Substitutions in a nanobody against a ketosteroid isomerase-related protein

A phenylalanine on one of the target's helices lies against the starting nanobody, in a site that also takes in the target's first helix and a nearby loop. The target is a ketosteroid isomerase-related protein from Pseudomonadota, possibly a single domain of it. All structures and binding effects here come from computation, not experiment.

Target sequence: MSETHKTILQKANAAITQGDCEGFLAFCTDDTQWNFVGDRTLSGKQAVREWMATAYKEPPRFEVHRLIADGDFLSAVGEITLKDEAGKTARHAYCDVWRFRDGKLAELQAFVVEARLEGDAPARQG

Starting nanobody: DVQLVESGGGLVQPGGSLRLSCAASESISSDDIIAWYRQGPGEQRELVAVILDGPTGAYADSVKGRFTISRDNAKNMVYLLMSNLRPEDTAVYYCNRVGGEPWGQGTQVTVSS

Predicted complex (target, then binder):
């Protein structure tokens, strides 16, 4: 259901903004499966925890522009700014398609595209 | 760990009303989302309503406008007021924290003429 799942994701996201990755994982099923389309698949809560420890060393800055819910699915569309392992910061447009089970985040299909903002500094490196 | 016990189920005619109760063994954290779920015969368990530490609940489309979830922190109670019940609302109803275990025994609601 749309309103119930939106409420749950918003609460889970609040944990991430506070740097509480375990708080987010509490809303995930033990067998949660995250597919970063074109990159990798993470199977199970432990794999996600290990990935978050690297990817979210600092709490990500993100903004949710839209939540679109239908049945067991919820799409979150927005922007996120991430640092890679080399410390490079880049803005990304994202669309996360979540599938819920028993009110928990069971599956993710994530589409993440690096975006260059108008007016960004032209400090490109090869 | 907070234990949640459901009660208040029964047999009602279509169009009738019931109030389900969910008794918590101790105070429920303001960070917890409390939910009512239901499971019909041969069906998967579905989420029907949620409430945080505020007065406003959120509902599945199938029950919106007919069901109201509420929370009484002084009594450690969560309620589900079900109105205009239909045969398809027949199910075992469960109360739990989202992400919580174990599940209670549930309370049976049967809507039949």
């Amino acid at each position: 259901m749309s309103e119930t799942h939106k409420t749950i994701l918003q609460k889970a996201n609040a944990a991430i903004t506070q740097g509480d990755c375990e708080g987010f994982l509490a809303f995930c099923t033990d067998d949660t499966q995250w597919n970063f389309v074109g990159d990798r698949t993470l199977s199970g809560k432990q794999a996600v925890r290990e990935w978050m420890a690297t990817a979210y060393k600092e709490p990500p800055r993100f903004e949710v522009h839209r939540l679109i819910a239908d049945g067991d699915f919820l799409s979150a569309v927005g922007e996120i700014t991430l640092k890679d392992e080399a410390g490079k910061t880049a803005r990304h447009a994202y669309c996360d398609v979540w599938r819920f089970r028993d009110g928990k985040l069971a599956e993710l299909q994530a589409f993440v595209v690096e975006a260059r903002l108008e007016g960004d500094a032209p400090a490109r490196q090869g | 760990d907070v234990q949640l016990v459901e009660s208040g189920g029964g047999l009602v005619q279509p169009g009738g009303s019931l109030r389900l109760s969910c008794a918590a063994s101790e105070s429920i954290s303001s960070d917890d989302i409390i939910a009512w779920y239901r499971q019909g015969p041969g069906e998967q368990r579905e989420l029907v309503a949620v409430i945080l530490d505020g007065p406003t609940g959120a509902y599945a489309d199938s029950v919106k406008g007919r069901f109201t979830i509420s929370r009484d922190n002084a009594k450690n109670m969560v309620y589900l007021l079900m109105s205009n019940l239909r045969p398809e609302d027949t199910a075992v109803y469960y109360c739990n924290r989202v992400g919580g275990e174990p599940w209670g025994q549930g309370t049976q609601v049967t809507v039949s003429s």

Numbering runs sequentially along each chain, not by an antibody scheme. Every substitution is in the nanobody, and each trial is built on and compared with the incumbent, the best design so far.

1. Q: Gly99, in CDR3, only grazes target Ala26 and Lys104. What happens to predicted binding in the Gly99Pro variant?

A: It likely stays put, and the starting design remains the incumbent. Proline rests against target Ala26 and Phe27, and nanobody Glu101 gains a salt bridge to target Lys104. Losses elsewhere, including nanobody Ile33's contact with target Phe27, may cancel the gains.

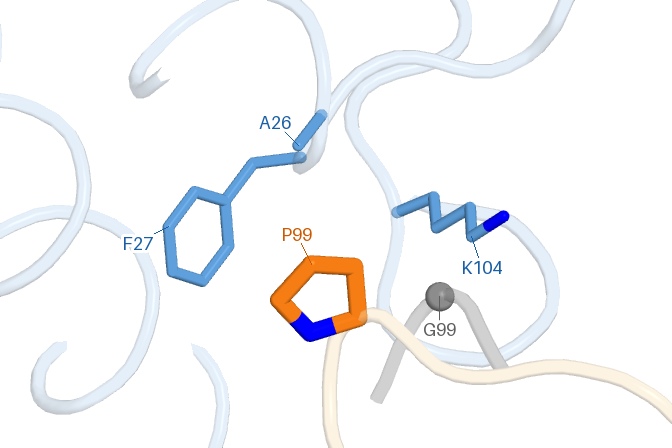
Gly99Pro beside target Ala26, Phe27 and Lys104, with the old residue gray, the new one orange and target residues blue. Throughout, dashed lines are the polar contacts of just the one model drawn; the text goes by what most predictions agree on, which may be fewer bonds.

2. Q: Asp31 forms a salt bridge with target Lys11, Val50 touches target Thr4 and Thr7, Ala58 meets target Glu3, and Val98 contacts target Ile8, Phe27 and Gly103. Is Asp31His/Val50Ala/Ala58Tyr/Val98Leu predicted to bind worse than the incumbent?

A: Yes, far worse, with no reliable placement on the target. Losing a charge pair while resizing three contact residues may be too disruptive, but the effects cannot be separated.

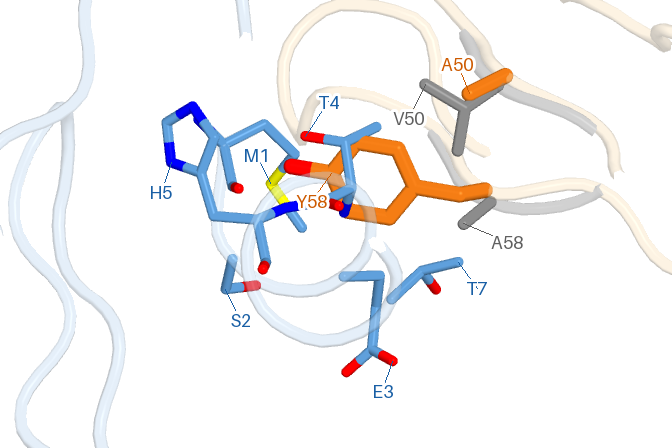
Ala58Tyr and Val50Ala, laid onto the earlier pose, near target Glu3, Thr4 and Thr7.

3. Q: Leu52, in CDR2, lies against target Thr7. Is Leu52Gln expected to bind worse?

A: Yes, much worse. Glutamine still touches that threonine, so the contacts do not explain the drop. Its polar amide may be costly to shield from water where leucine sits comfortably.

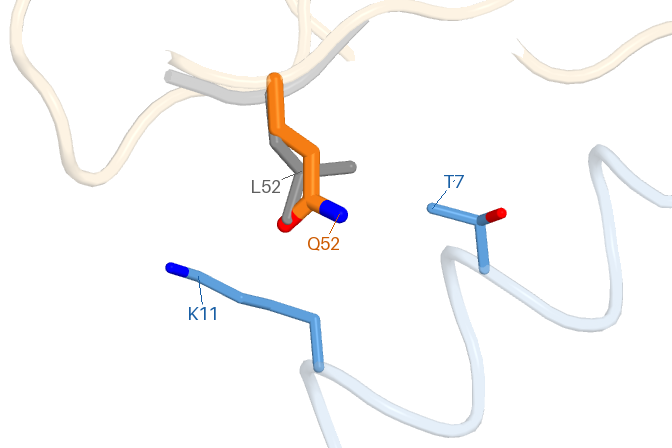
Leu52Gln with target Thr7 and Lys11.

4. Q: Tyr59, in CDR2, brushes target Met1, Glu3 and Thr4. Would Tyr59Ser be predicted to mature affinity?

A: No, it erodes predicted affinity. Serine remains at the fringe, while nanobody Leu47, Val98 and Trp103 lose contact with target Thr4, Ile8 and Asp102, respectively. The aromatic ring may support the binding surface indirectly.

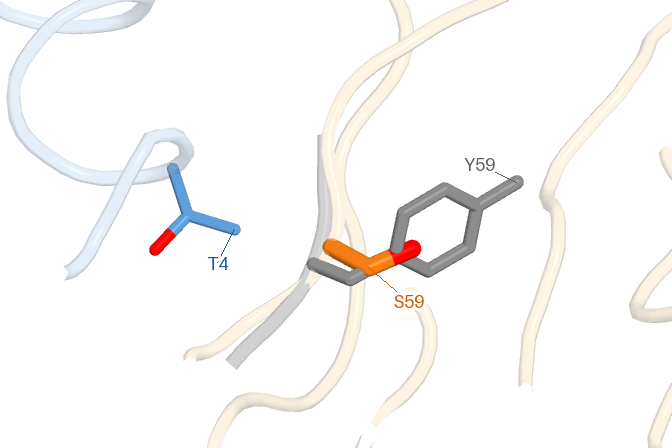
Tyr59Ser near target Thr4.

5. Q: Ile33, in CDR1, nestles against target Ile8, Lys11 and Phe27. What does Ile33Pro do to predicted binding?

A: It falls steeply, and no dependable complex emerges. Proline has less hydrophobic reach and no backbone NH, so it may both vacate this patch and distort the nanobody.

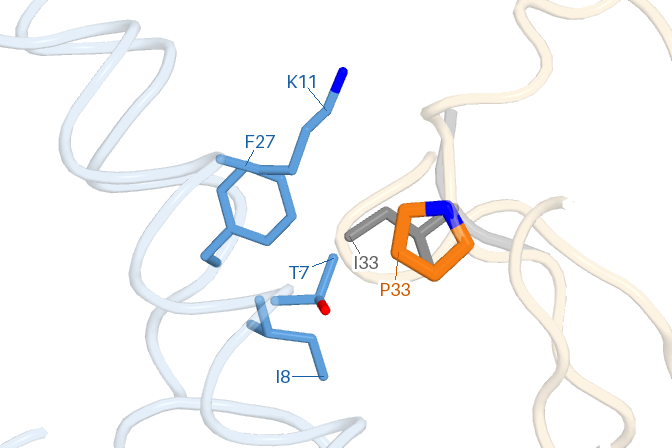
Ile33Pro with target Thr7, Ile8, Lys11 and Phe27.

6. Q: Ala58, in CDR2, touches only target Glu3. Is Ala58Glu modelled as a worse binder than the incumbent?

A: No, it is better, and it becomes the incumbent. Glutamate contacts target Met1 and Glu3, and hydrogen bonds to the backbone of target Ser2 and Thr4 and to the Thr4 side chain. The first turn of a helix has unpaired NH groups and a partial positive charge, so the carboxylate probably caps it. The pose shifts: nanobody Ile33 trades target Phe27 for Thr7, and nanobody Tyr37 leaves target Asp102.

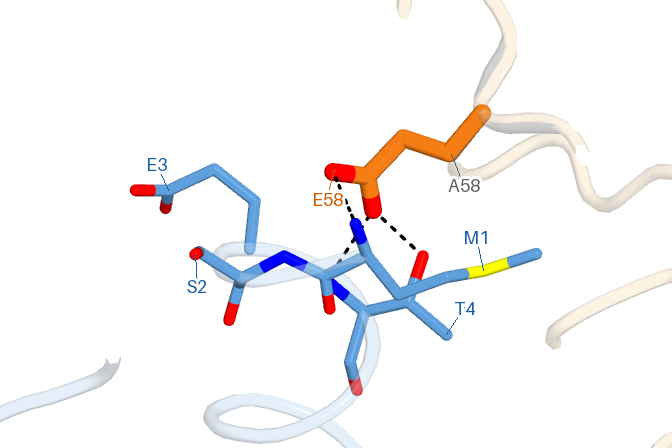
Ala58Glu with target Met1, Ser2, Glu3 and Thr4, the old binder laid onto the new pose.

7. Q: Glu58 now hydrogen bonds to target Ser2 and Thr4. Is Glu58Thr expected to bind worse?

A: Yes, far worse. Threonine touches target Glu3 and hydrogen bonds to target Thr7, but the bonds at the helix tip vanish and the pose moves. Nanobody Tyr37 regains target Asp102, which is not enough. A short, neutral side chain apparently cannot supply the cap.

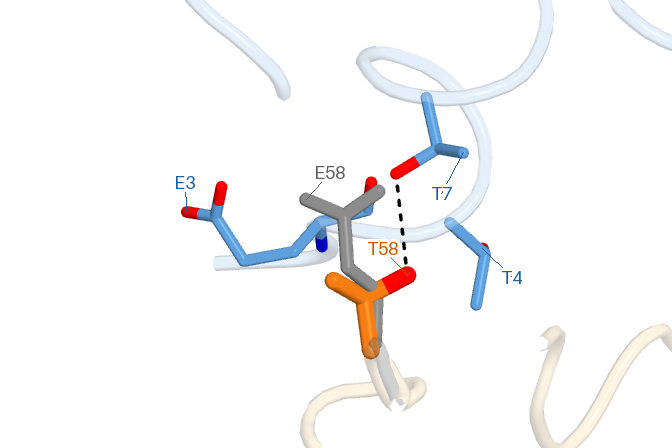
Glu58Thr with target Glu3, Thr4 and Thr7, the old binder laid onto the new pose.

8. Q: Ile33 contacts target Thr7, Ile8 and Lys11, and Val50 contacts target Met1 and Thr4. Glu58 bonds to the helix tip, and Tyr59 skims target Met1. Would Ile33Thr/Val50Glu/Glu58Leu/Tyr59Arg count as affinity-maturing in the prediction?

A: No, predicted affinity drops sharply, and the placement is uncertain. Leucine cannot cap a helix, and two hydrophobic contact residues turn polar. Any of these could contribute.

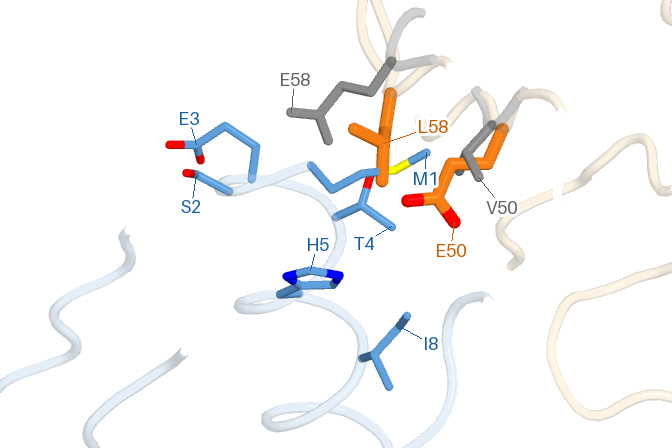
Glu58Leu and Val50Glu, laid onto the earlier pose, beside target Met1 to His5 and Ile8.

9. Q: In the Glu58 incumbent, Gly99 lies just within reach of target Ala26 and Phe27. What happens to predicted binding with Gly99Pro here?

A: It likely goes up, and Pro99 joins Glu58 in the incumbent. The ring presses against both target residues and probably stiffens CDR3. Unlike in trial 1, no other contacts are lost, which suggests that the shifted pose accommodates proline better.

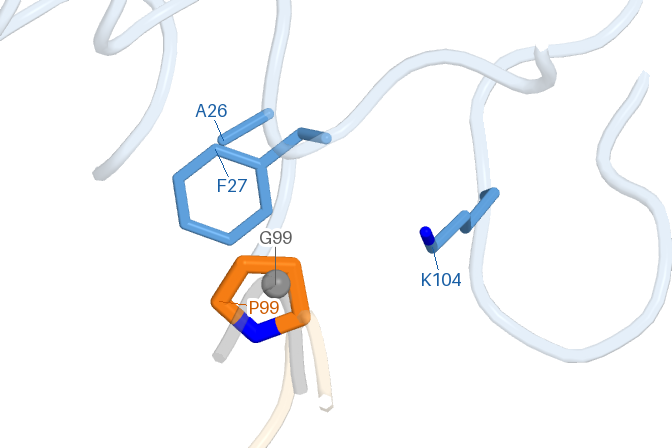
Gly99Pro with target Ala26, Phe27 and Lys104.

10. Q: Ile33 and Leu52 lie along the target's first helix, Glu58 bonds to its tip (now including the backbone of target Glu3), and Pro99 meets target Ala26 and Phe27. Is Ile33Phe/Leu52Phe/Glu58Ala/Pro99Ala predicted to be worse than the incumbent?

A: Yes, far worse, with no trustworthy binding mode. Both earlier gains are removed, and two aromatic rings may crowd the helix, though neither ring is tested alone.

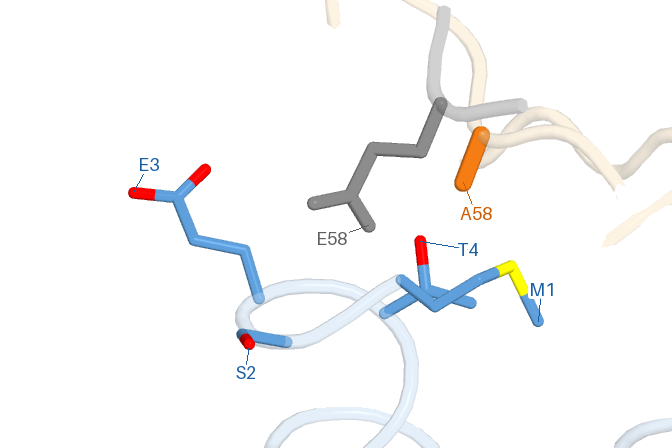
Glu58Ala with target Met1, Ser2, Glu3 and Thr4.

11. Q: Glu58 accepts hydrogen bonds from the backbone of target Ser2, Glu3 and Thr4. Is Glu58Arg expected to bind worse?

A: Yes, much worse, and the model cannot place it with confidence. Arginine might seem a partner for target Glu3, but it is a positively charged hydrogen bond donor, and the helix tip probably needs the opposite.

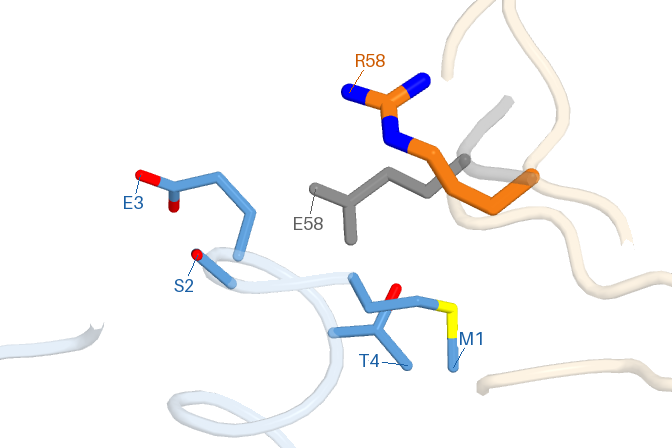
Glu58Arg with target Met1, Ser2, Glu3 and Thr4.

12. Q: Leu52 touches target Glu3 and Thr7, Glu58 holds the helix tip, Tyr59 grazes target Met1, and Pro99 meets target Ala26 and Phe27. Would Leu52Ile/Glu58Tyr/Tyr59Phe/Pro99Ile mature predicted affinity?

A: No, it erodes it severely, leaving no credible pose. Losing the carboxylate is a plausible cause, given trials 7 and 11, but the other substitutions may share the blame.

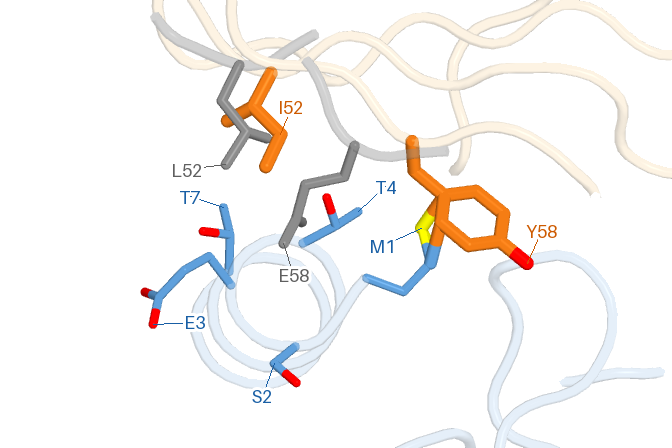
Glu58Tyr and Leu52Ile with target Met1 to Thr4 and Thr7.

13. Q: Asp31, in CDR1, hydrogen bonds through its backbone to target Lys11. What happens to predicted binding with Asp31Glu?

A: It likely stays level, and the incumbent keeps aspartate. Glutamate makes the same backbone bond and carries the same charge, so its extra length seems to matter little.

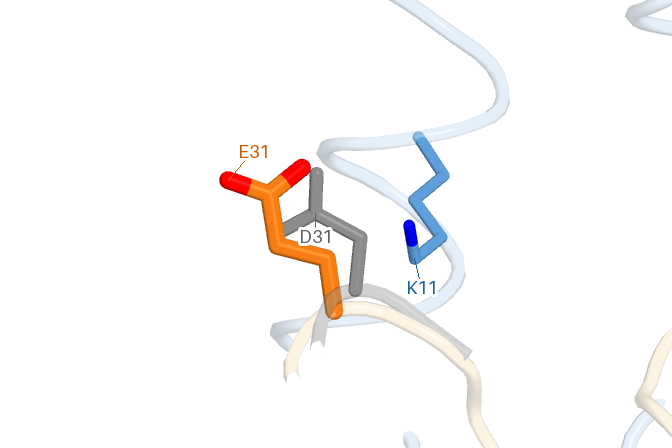
Asp31Glu with target Lys11.

14. Q: Glu58 bonds to the helix tip, Val98 touches target Ile8, Pro99 meets target Ala26 and Phe27, and Glu101 has no lasting partner. Is Glu58Ala/Val98Ile/Pro99Asn/Glu101Asp modelled as worse than the incumbent?

A: Yes, far worse. In a shifted pose, Ala58 keeps only target Glu3, Asn99 keeps only target Ala26, and Asp101 finds no steady contact. Ile98 reaches target Phe27 and makes a backbone hydrogen bond to target Lys104, but losing the cap and the proline probably outweighs that.

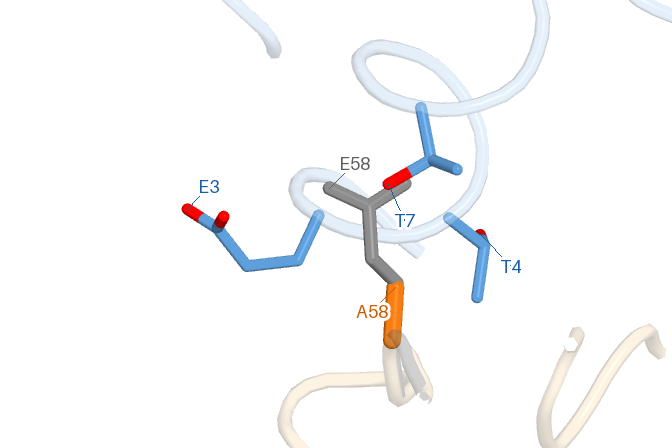
Glu58Ala with target Glu3, Thr4 and Thr7, the old binder laid onto the new pose.

15. Q: Ile34 and Thr56 make no steady target contact, Val98 touches target Ile8, and Gly100 skims target Lys104. Is Ile34Met/Thr56Ser/Val98Ile/Gly100Asp expected to bind worse?

A: No, better, and all four substitutions enter the incumbent. Ile98 spans target Ile8 and Phe27, while the other three new residues have no stable contact. Nanobody Tyr37 regains target Asp102, and nanobody Glu101 forms a salt bridge with target Lys104. Fuller hydrophobic packing may help, but no single substitution can be credited.

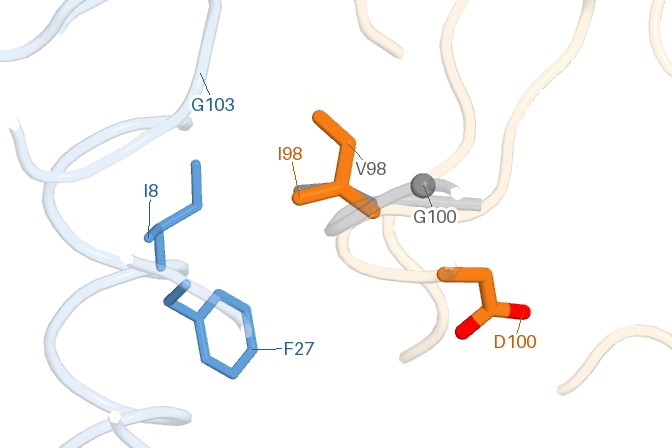
Val98Ile and Gly100Asp with target Ile8, Phe27 and Gly103.

16. Q: Pro99 rests on target Ala26 and Phe27. Would Pro99Ala be predicted to mature affinity?

A: No, predicted affinity declines. Alanine keeps both contacts, but nanobody Tyr37 and Glu101 release target Asp102 and Lys104. Proline's rigidity may help hold the nanobody in position for those interactions.

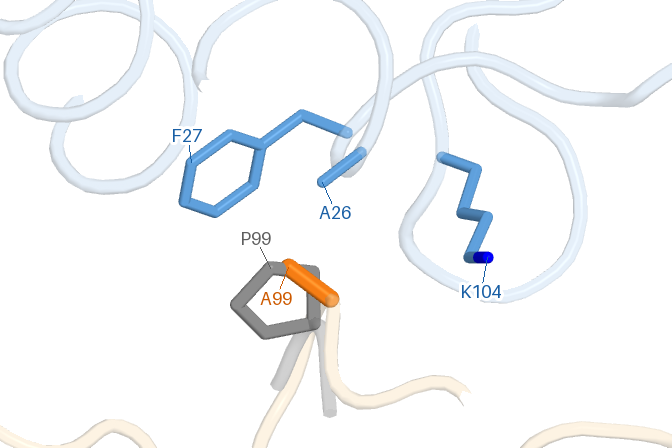
Pro99Ala with target Ala26, Phe27 and Lys104.

17. Q: Val50 contacts target Met1 and Thr4, Leu52 contacts target Glu3 and Thr7, Glu58 holds the helix tip, and Tyr59 brushes target Met1. What does Val50Arg/Leu52Asn/Glu58Met/Tyr59Arg do to predicted binding?

A: It drops greatly, and no convincing complex forms. The cap is gone and polar groups replace two hydrophobic contacts, all plausible costs that this trial cannot separate.

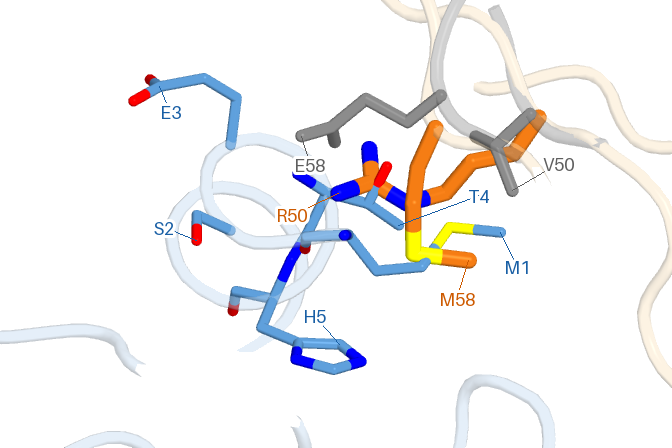
Glu58Met and Val50Arg, laid onto the earlier pose, beside target Met1 to His5.

18. Q: Pro99 sits against target Ala26 and Phe27. Is Pro99Met predicted to bind worse than the incumbent?

A: Yes, far worse. Methionine touches the same pair, but nanobody Tyr37 loses target Asp102 and nanobody Leu52 loses target Glu3. As with alanine, hydrophobic contact seems insufficient without the ring's constraint, and the added bulk may displace the nanobody.

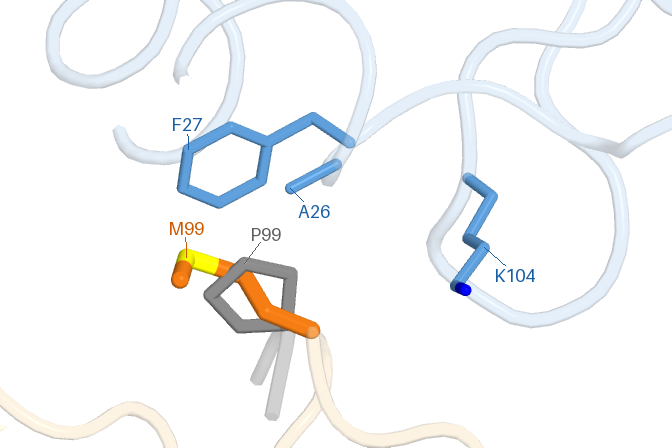
Pro99Met with target Ala26, Phe27 and Lys104.

The best design overall comes from trial 15 and carries Ile34Met/Thr56Ser/Ala58Glu/Val98Ile/Gly99Pro/Gly100Asp. It is predicted to bind far better than the start, with a confidently modelled interface.

Final nanobody: DVQLVESGGGLVQPGGSLRLSCAASESISSDDIMAWYRQGPGEQRELVAVILDGPSGEYADSVKGRFTISRDNAKNMVYLLMSNLRPEDTAVYYCNRIPDEPWGQGTQVTVSS

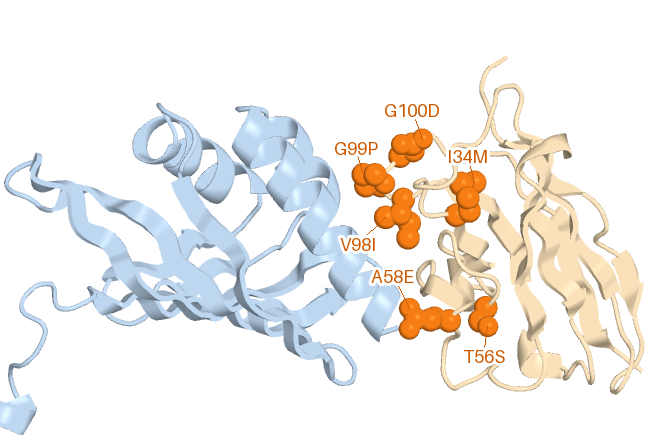
The final complex, with the target pale blue, the nanobody pale orange and side chains that differ from the start as orange spheres.

The predictions favor glutamate at nanobody position 58, bonding to target Ser2, Glu3 and Thr4 at the helix tip. With that in place, they favor proline at 99 against target Ala26 and Phe27. Aliphatic side chains cover the rest of the helical surface: nanobody Ile33 on target Thr7, Ile8 and Lys11, Val50 on target Met1 and Thr4, and Leu52 on target Glu3 and Thr7. Nanobody Ile98 bridges target Ile8 and Phe27, though its benefit is never isolated.

Around the edges, the favored design pairs nanobody Asp31 with target Lys11 and Glu101 with target Lys104, while framework Tyr37 and Leu47 hold target Asp102. Either acidic residue appears acceptable at 31. The predictions disfavor threonine or arginine at 58, alanine or methionine at 99, proline at 33, glutamine at 52, and serine in place of Tyr59, even though that tyrosine hardly meets the target.